R58 stood out in this site: an arginine on a β-strand, offering a positive charge, hydrogen-bond donors and a long side chain for a binder to lie against. It belonged to the target, a YbjN domain-containing protein from Chloroflexota, whose sequence here may cover just one domain. All structures and binding effects described below were computed, and none was measured.

Target sequence: MEEPEYAPELDPEHEQAAGWRGFSTLGLFLEEDGWYPQRVDDRPAYRMHYQGANVDIRCLAQIKLEQEQLLIYAYAPMKVPEDKRQLVAEYLTRANYGLHIGNFELDFNDGEVRFKSSLDFEDETLTFIWIRNTIYPSVHLMNRYFPGLMMVMYGEKTPAEAITVIEQ

Starting minibinder, 77 residues: MSKFDDFKDFENTEEGKKFFEEEDERNAKKFLKFLRENKDELTEKKKKESREFFEKTFPKAAELYKEDLDKILKDKN

In silico complex, binder last:
Amino acid sequence: MEEPEYAPELDPEHEQAAGWRGFSTLGLFLEEDGWYPQRVDDRPAYRMHYQGANVDIRCLAQIKLEQEQLLIYAYAPMKVPEDKRQLVAEYLTRANYGLHIGNFELDFNDGEVRFKSSLDFEDETLTFIWIRNTIYPSVHLMNRYFPGLMMVMYGEKTPAEAITVIEQ
Amino acid sequence: MSKFDDFKDFENTEEGKKFFEEEDERNAKKFLKFLRENKDELTEKKKKESREFFEKTFPKAAELYKEDLDKILKDKN
């Protein structure tokens, strides 16, 4: 007799059962909220996308099983050219200051820009409301600040001017 | 390599290439909108950089929307 697919969240004695239950809840939320998630191989992670008014955003939602954490990454759809990375770093630092949930990150090695939002649910039950409140800041803030990123890279505004325009 | 590279392997698959081409076309249209809204403020240097960026980042869209881009970035006579 062969067991069906792997379902560690159903075994309360499984070492990472709470993390896998969080992953199951994440998947259910993403399907029910209409994200059309795509599983990343056999990992506790989903790819999805968000069509914002200003930018289409690819997203990664993942569970850190051992740590019982939800991590959300929302990616800008281009990399920053090397000669613009210092200006973008200032812009993103100004955008980050005062954010309540999450932050922008710039990889200086390749110019990738992303927003990271996370939630620690250790010893708690991950719920749809917690997942929603972690995911949506990442995509809303990437969408909100993306035009200012374009102003700094390809417009005529300084980082401070761009922030003033975005945050008015 | 870190687990933060999750999209890099997918980008090289046929499924990933199609996914990002569709995303790229939608973002190309939004970039054209940005350019239309800001064109009167752009220097010639920034117009050149914007064209190079558009062509490098959205190569299929650059062919499709070449006339739109040319109209937006055209110098005044």

In the starting model, the binder's N-terminal loop and first helix lay near target R43, R47 and L60. Its second helix ran past target R58 and D56 to M150 and M151, and its third met target K84 and Y154. A script chose the substitutions, and each variant was made from and compared with the baseline, the best design up to that point.

## Variant 1: E23Y

E23Y came out ahead in the prediction. In the binder's second helix, E23 had rested against target R58 and hydrogen-bonded to its backbone. Y23 also hydrogen-bonded to R58, but spread across target D56, I57 and P77 as well, while binder K3 gained a salt bridge to target D107. The ring probably helped by covering more surface while still offering a polar group. Y23 was carried forward.

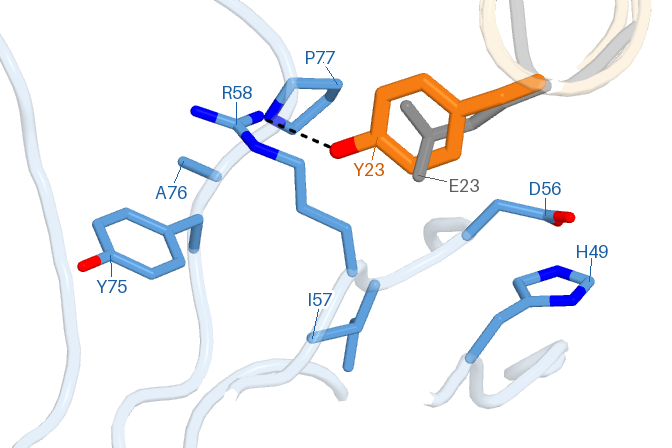
E23Y beside target D56, I57, R58 and P77, with the old side chain in gray, the new one in orange and target residues in blue. Here and below, any dashes link polar atoms that lie close in one sampled model; only those that persist from model to model count as bonds in the text.

## Variant 2: Y23Q/R26K/S50I

The prediction put Y23Q/R26K/S50I behind the baseline. Q23 reached the backbone of target I57 but lost P77 and the hydrogen bond to R58. Further along the helix, K26 touched target D56 without the arginine's salt bridge or its contact with Q51. In the third helix, I50 pressed on target Y154 more than serine had. The thinner contacts around D56 may have been responsible, though no substitution was isolated.

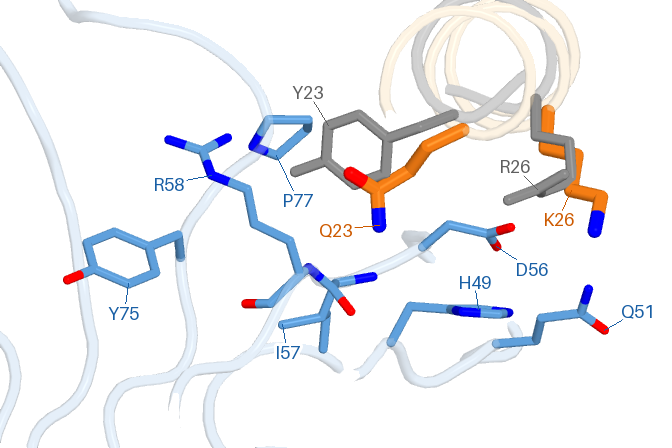
Y23Q and R26K near target Q51, D56, R58 and P77.

## Variant 3: F19H

F19H fell far behind in the prediction. F19, in the second helix, had lain against target H49, whereas histidine only grazed Q38. The hydrogen bond from binder Y23 to target R58 and the salt bridge from binder K3 to target D107 also disappeared. A smaller, more polar ring apparently seated this part of the binder less well.

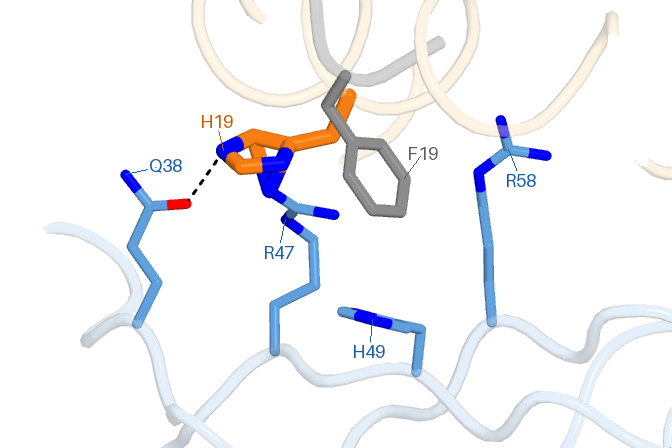
F19H among target Q38, R47, H49 and R58.

## Variant 4: Y23E/S50A/K60Y

Y23E/S50A/K60Y trailed the baseline in the prediction. Binder E23 and E11 both formed salt bridges with target R58, but the tyrosine's coverage of D56, I57 and P77 was gone. A50, like serine, hardly reached target Y154, and position 60 in the fourth helix had no lasting contact either way. Losing the ring seemed the likeliest cause.

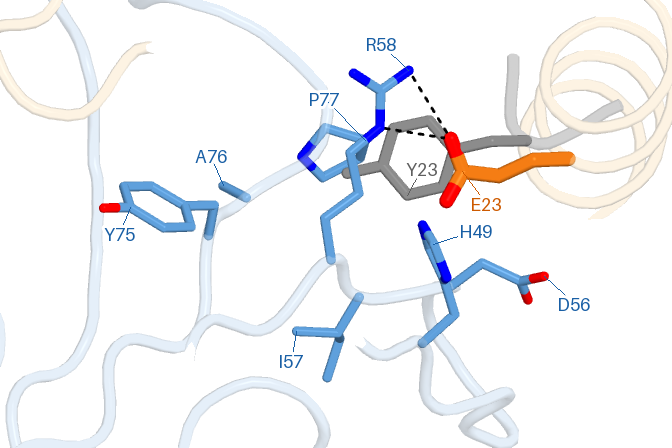
Y23E alongside target D56, I57, R58 and P77.

## Variant 5: F10Y/E55K

With F10Y/E55K, the design moved ahead in the prediction. Y10, in the first helix, kept phenylalanine's contacts with target Q38 and R47 and added a hydrogen bond to Q38. Position 55, in the third helix, made no stable contact before or after. The hydroxyl offered the visible explanation, but the charge reversal could also have contributed. Both substitutions joined the baseline.

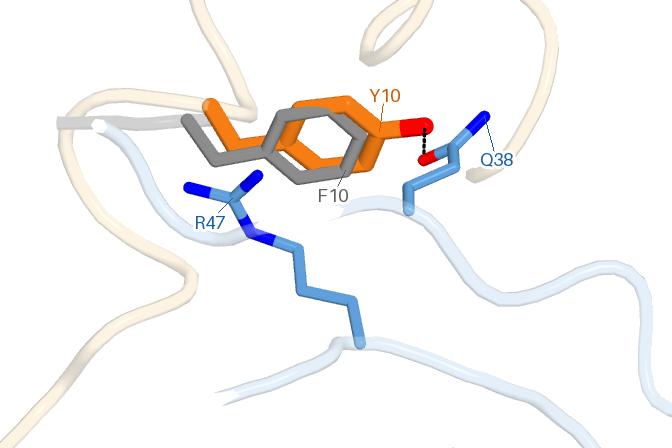
F10Y next to target Q38 and R47.

## Variant 6: Y23E

On its own, Y23E came out behind in the prediction. Glutamate formed a salt bridge with target R58 but gave up D56, I57 and P77. This isolated one part of variant 4 and agreed with variant 1: broad aromatic contact appeared to be worth more here than an opposite charge facing the arginine.

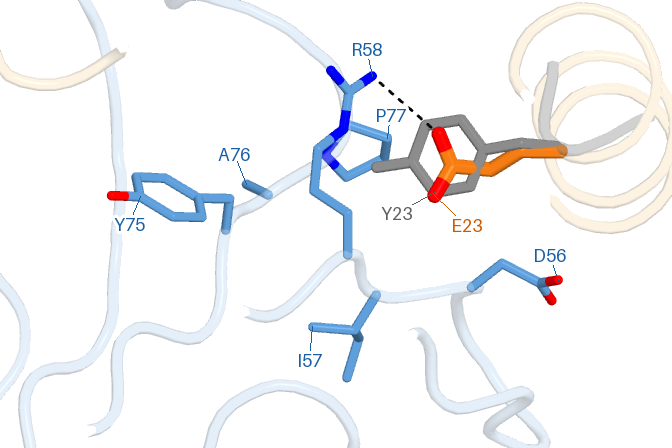
Y23E with target D56, R58, Y75 and P77.

## Variant 7: S50M

S50M finished behind the baseline in the prediction. Methionine lay against target Y154, which serine had only brushed, yet binder F31 and F34 both lost Y154, and binder L42 lost target G155. The longer side chain may have gained its contact by displacing more useful ones.

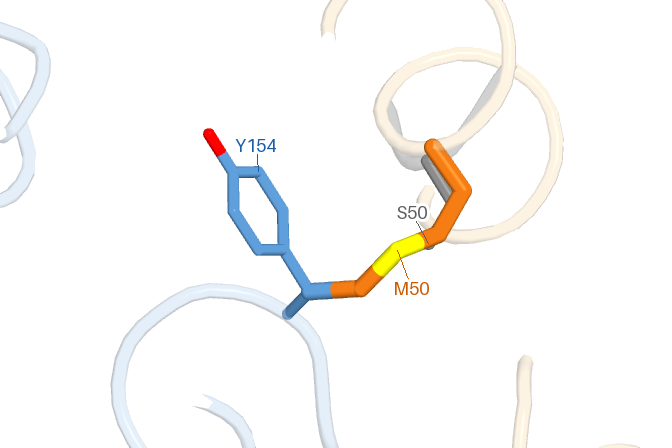
S50M beside target Y154.

## Variant 8: F34L

The prediction placed F34L behind. From the second helix, F34 had spanned target M150, M151 and Y154, while leucine reached only M150. Binder F31 also lost target Y154, and binder L42 lost G155. Being hydrophobic was apparently not enough on this patch, where a broad ring could meet both methionines and the tyrosine.

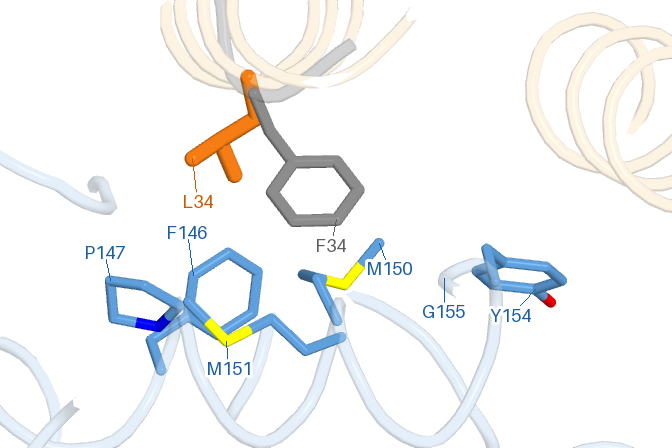
F34L facing target M150, M151 and Y154.

## Variant 9: L42N/E49Y

L42N/E49Y also landed behind in the prediction. In the loop after the second helix, N42 lost leucine's contact with target G155. Y49, in the third helix, stayed against target Y154 and removed a like-charge approach to D83, but sacrificed the salt bridge to K84. Binder T43 lost its backbone hydrogen bond to target E156. These losses plausibly outweighed the gains elsewhere, though either substitution could have been responsible.

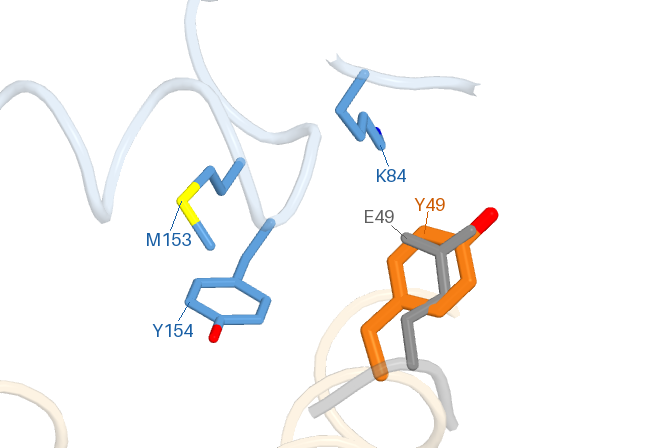
E49Y near target K84, M153 and Y154.

## Variant 10: K30W/L42T

K30W/L42T dropped far behind in the prediction. K30, in the second helix, had hydrogen-bonded to the backbone of target G52, lain along N54 and V55, and paired with D56. Tryptophan touched only A53 and N54. T42 exchanged target G155 for glancing contacts, and the whole binder shifted. Lysine's flexible stem and charged tip seemed well suited to this target loop, although its removal was not tested alone.

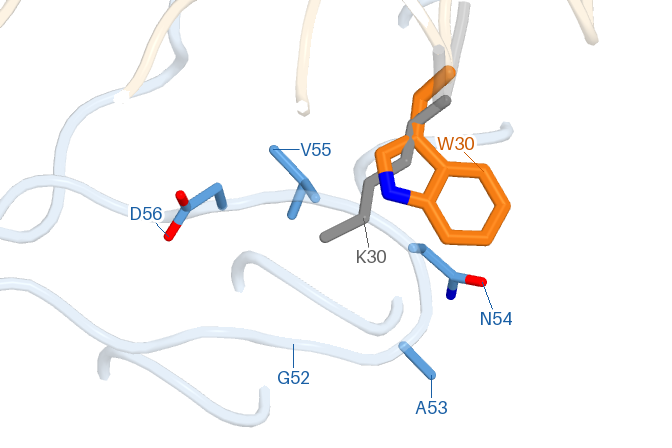
K30W at target G52, A53, N54, V55 and D56.

## Variant 11: K46Q

K46Q came out far behind in the prediction. K46, in the third helix, had sat near the like charge of target K84, so a neutral residue might have looked attractive. Glutamine kept the hydrogen bond to the backbone of target G155 but lost Y154, and binder F34, L42 and T43 each lost a contact along target Y154 to E156. Lysine probably supported this whole cluster.

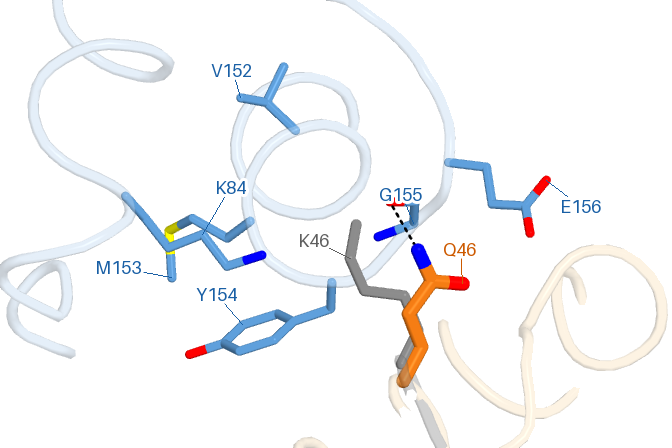
K46Q among target K84, Y154, G155 and E156.

## Variant 12: F7W

F7W pulled ahead in the prediction. In the N-terminal loop, tryptophan retained the contacts with target R47, R58, C59 and Y75, added M48, and hydrogen-bonded to the backbone of C59. Binder Y23 gained a hydrogen bond to the backbone of target D56. The larger ring, with its NH donor, seemed to fit these strands better. W7 entered the baseline.

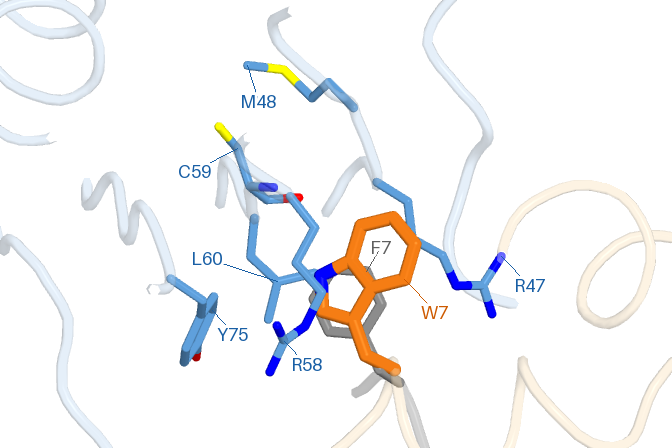
F7W against target R47, M48, R58, C59 and Y75.

## Variant 13: F4Y/K46W/T57F

The prediction left F4Y/K46W/T57F behind. Y4, in the N-terminal loop, kept target R43 but lost L60, while F57, in the third helix, settled against target M78. W46 touched target Y154 and G155 without lysine's hydrogen bond. Binder F34, L42 and T43 lost the same contacts as in variant 11, which suggested, without proving, that replacing K46 was again costly.

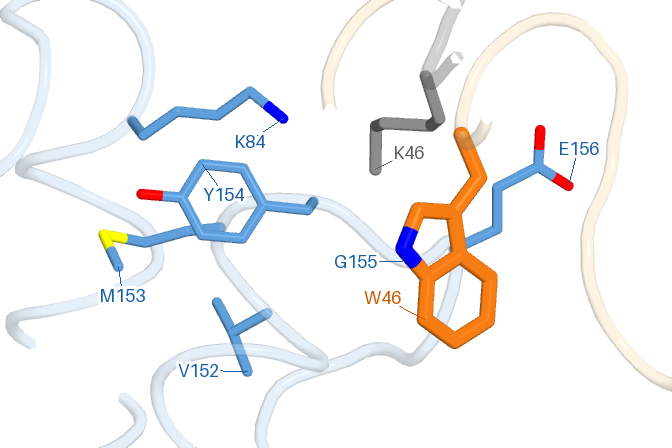
K46W near target K84, Y154 and G155.

## Variant 14: D6Y/F53A/T57N

D6Y/F53A/T57N came out ahead in the prediction. In the N-terminal loop, Y6 gave up a salt bridge to target R47 but hydrogen-bonded to it through the binder backbone, kept V40, reached L60 and hydrogen-bonded to Q62. In the third helix, A53 kept target Y154 and lost M78, which N57 now contacted.

Elsewhere, binder K3 gained a salt bridge to target E112 and binder F19 reached R58, while W7 and Y10 lost their hydrogen bonds to the target. The wider reach of Y6 was a plausible cause, but credit could not be divided. All three substitutions were carried forward.

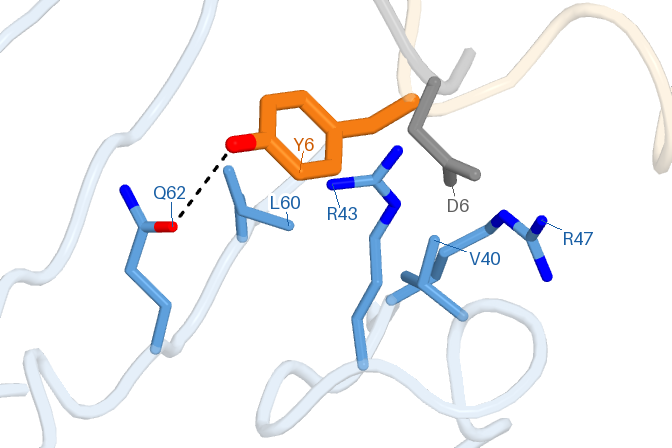
D6Y among target V40, R47, L60 and Q62.

## Variant 15: E15D/F34Y/F58L

E15D/F34Y/F58L ended far behind in the prediction. In the second helix, the shorter D15 lost the hydrogen bond to target Q38, and Y34 kept target M150 and M151 but not Y154. In a binder loop, L58 lost a faint contact with target M78. Binder F31 and L42 also shed contacts, so several losses may have added up.

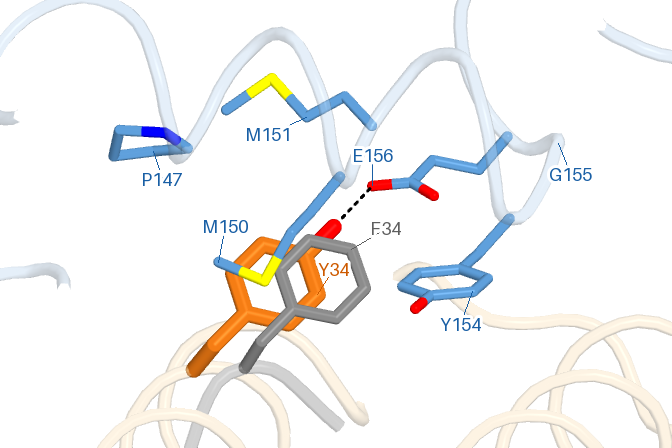
F34Y beside target M150, M151 and Y154.

## Variant 16: E49D

E49D drew about level with the baseline in the prediction. Aspartate preserved the salt bridge to target K84 and touched Y154, while neighbouring binder residues gained some contacts and lost others. The negative charge seemed to matter more than side-chain length. The baseline kept E49.

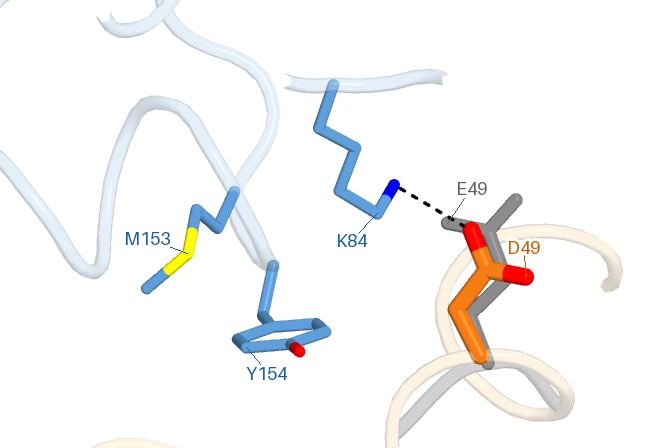
E49D with target K84, M153 and Y154.

## Variant 17: Y10L/F34K

The prediction set Y10L/F34K far behind. L10 held on to target R47 but lost Q38. K34 only skimmed target P147 and M151, where phenylalanine had covered M150, M151 and Y154. A charged side chain probably suited this hydrophobic patch poorly, although the loss of the ring at binder position 10 may have shared the blame.

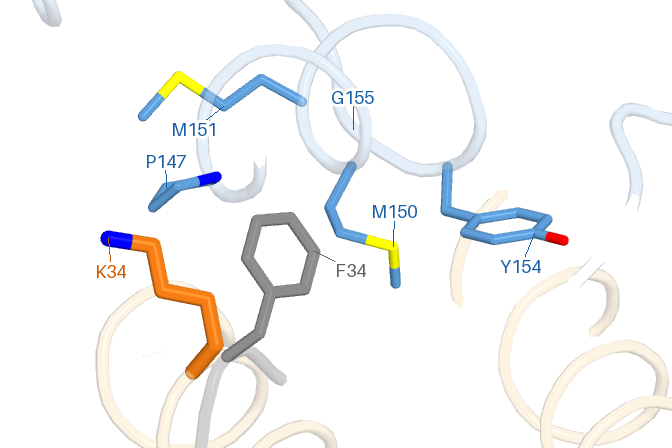
F34K facing target P147, M150, M151 and Y154.

## Variant 18: R26Q

R26Q left the prediction essentially unchanged. Glutamine stayed against target D56 but lost Q51, and binder K46 lost target Y154. R26 no longer formed its earlier salt bridge to D56 in this baseline, which may explain why its charge was dispensable. The substitution was not adopted.

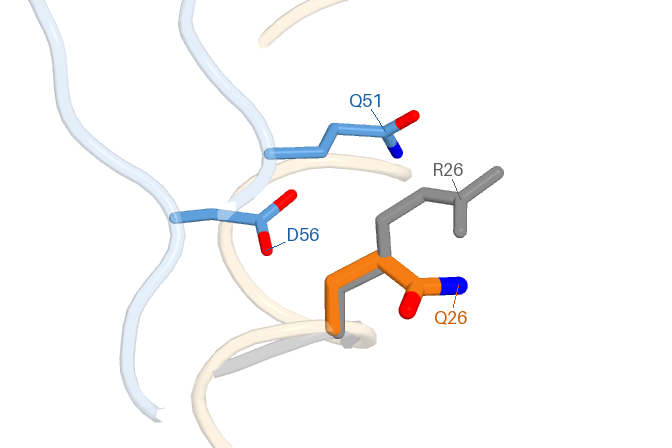
R26Q next to target Q51 and D56.

## The final design

Variant 14 was the best overall. It carried D6Y/F7W/F10Y/E23Y/F53A/E55K/T57N and came out far ahead of the start in the prediction, with a confidently modelled interface.

Final sequence: MSKFDYWKDYENTEEGKKFFEEYDERNAKKFLKFLRENKDELTEKKKKESREAFKKNFPKAAELYKEDLDKILKDKN

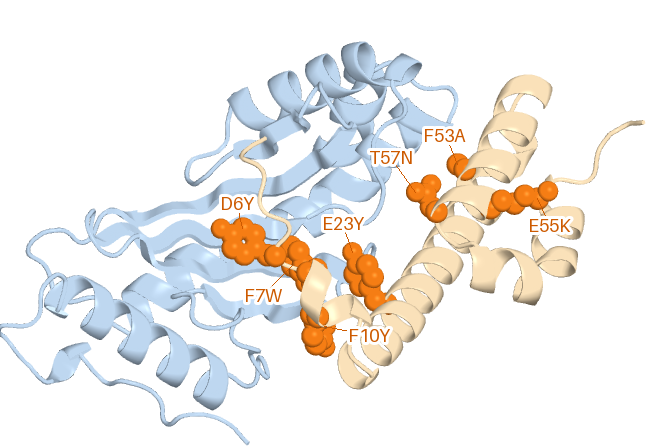
The final complex, with the target in pale blue, the binder in pale orange and side chains that differ from the start as orange spheres.

## What this target wanted from a binder

Over the target's strands, the predictions favored large aromatic side chains: binder Y23 across target D56, I57, R58 and P77, W7 against R47, R58, C59 and Y75, and F19 on H49. Single substitutions supported each of these. Binder Y6 and Y10 fitted the same pattern, but arrived alongside other changes.

On the target's M150, M151 and Y154 patch, the predictions favored phenylalanine at binder position 34, with F31 beside it, and lysine at 46 reaching the backbone of target G155. Less directly, they supported binder K30 against target G52 to D56, and an acidic residue at 49 facing target K84. Position 26 tolerated glutamine.

The predictions disfavored trading the rings at binder positions 19, 23 and 34 for smaller or charged side chains, replacing K46, and adding bulk at 50. A new salt bridge or contact was generally a poor trade when it cost the packing already in place.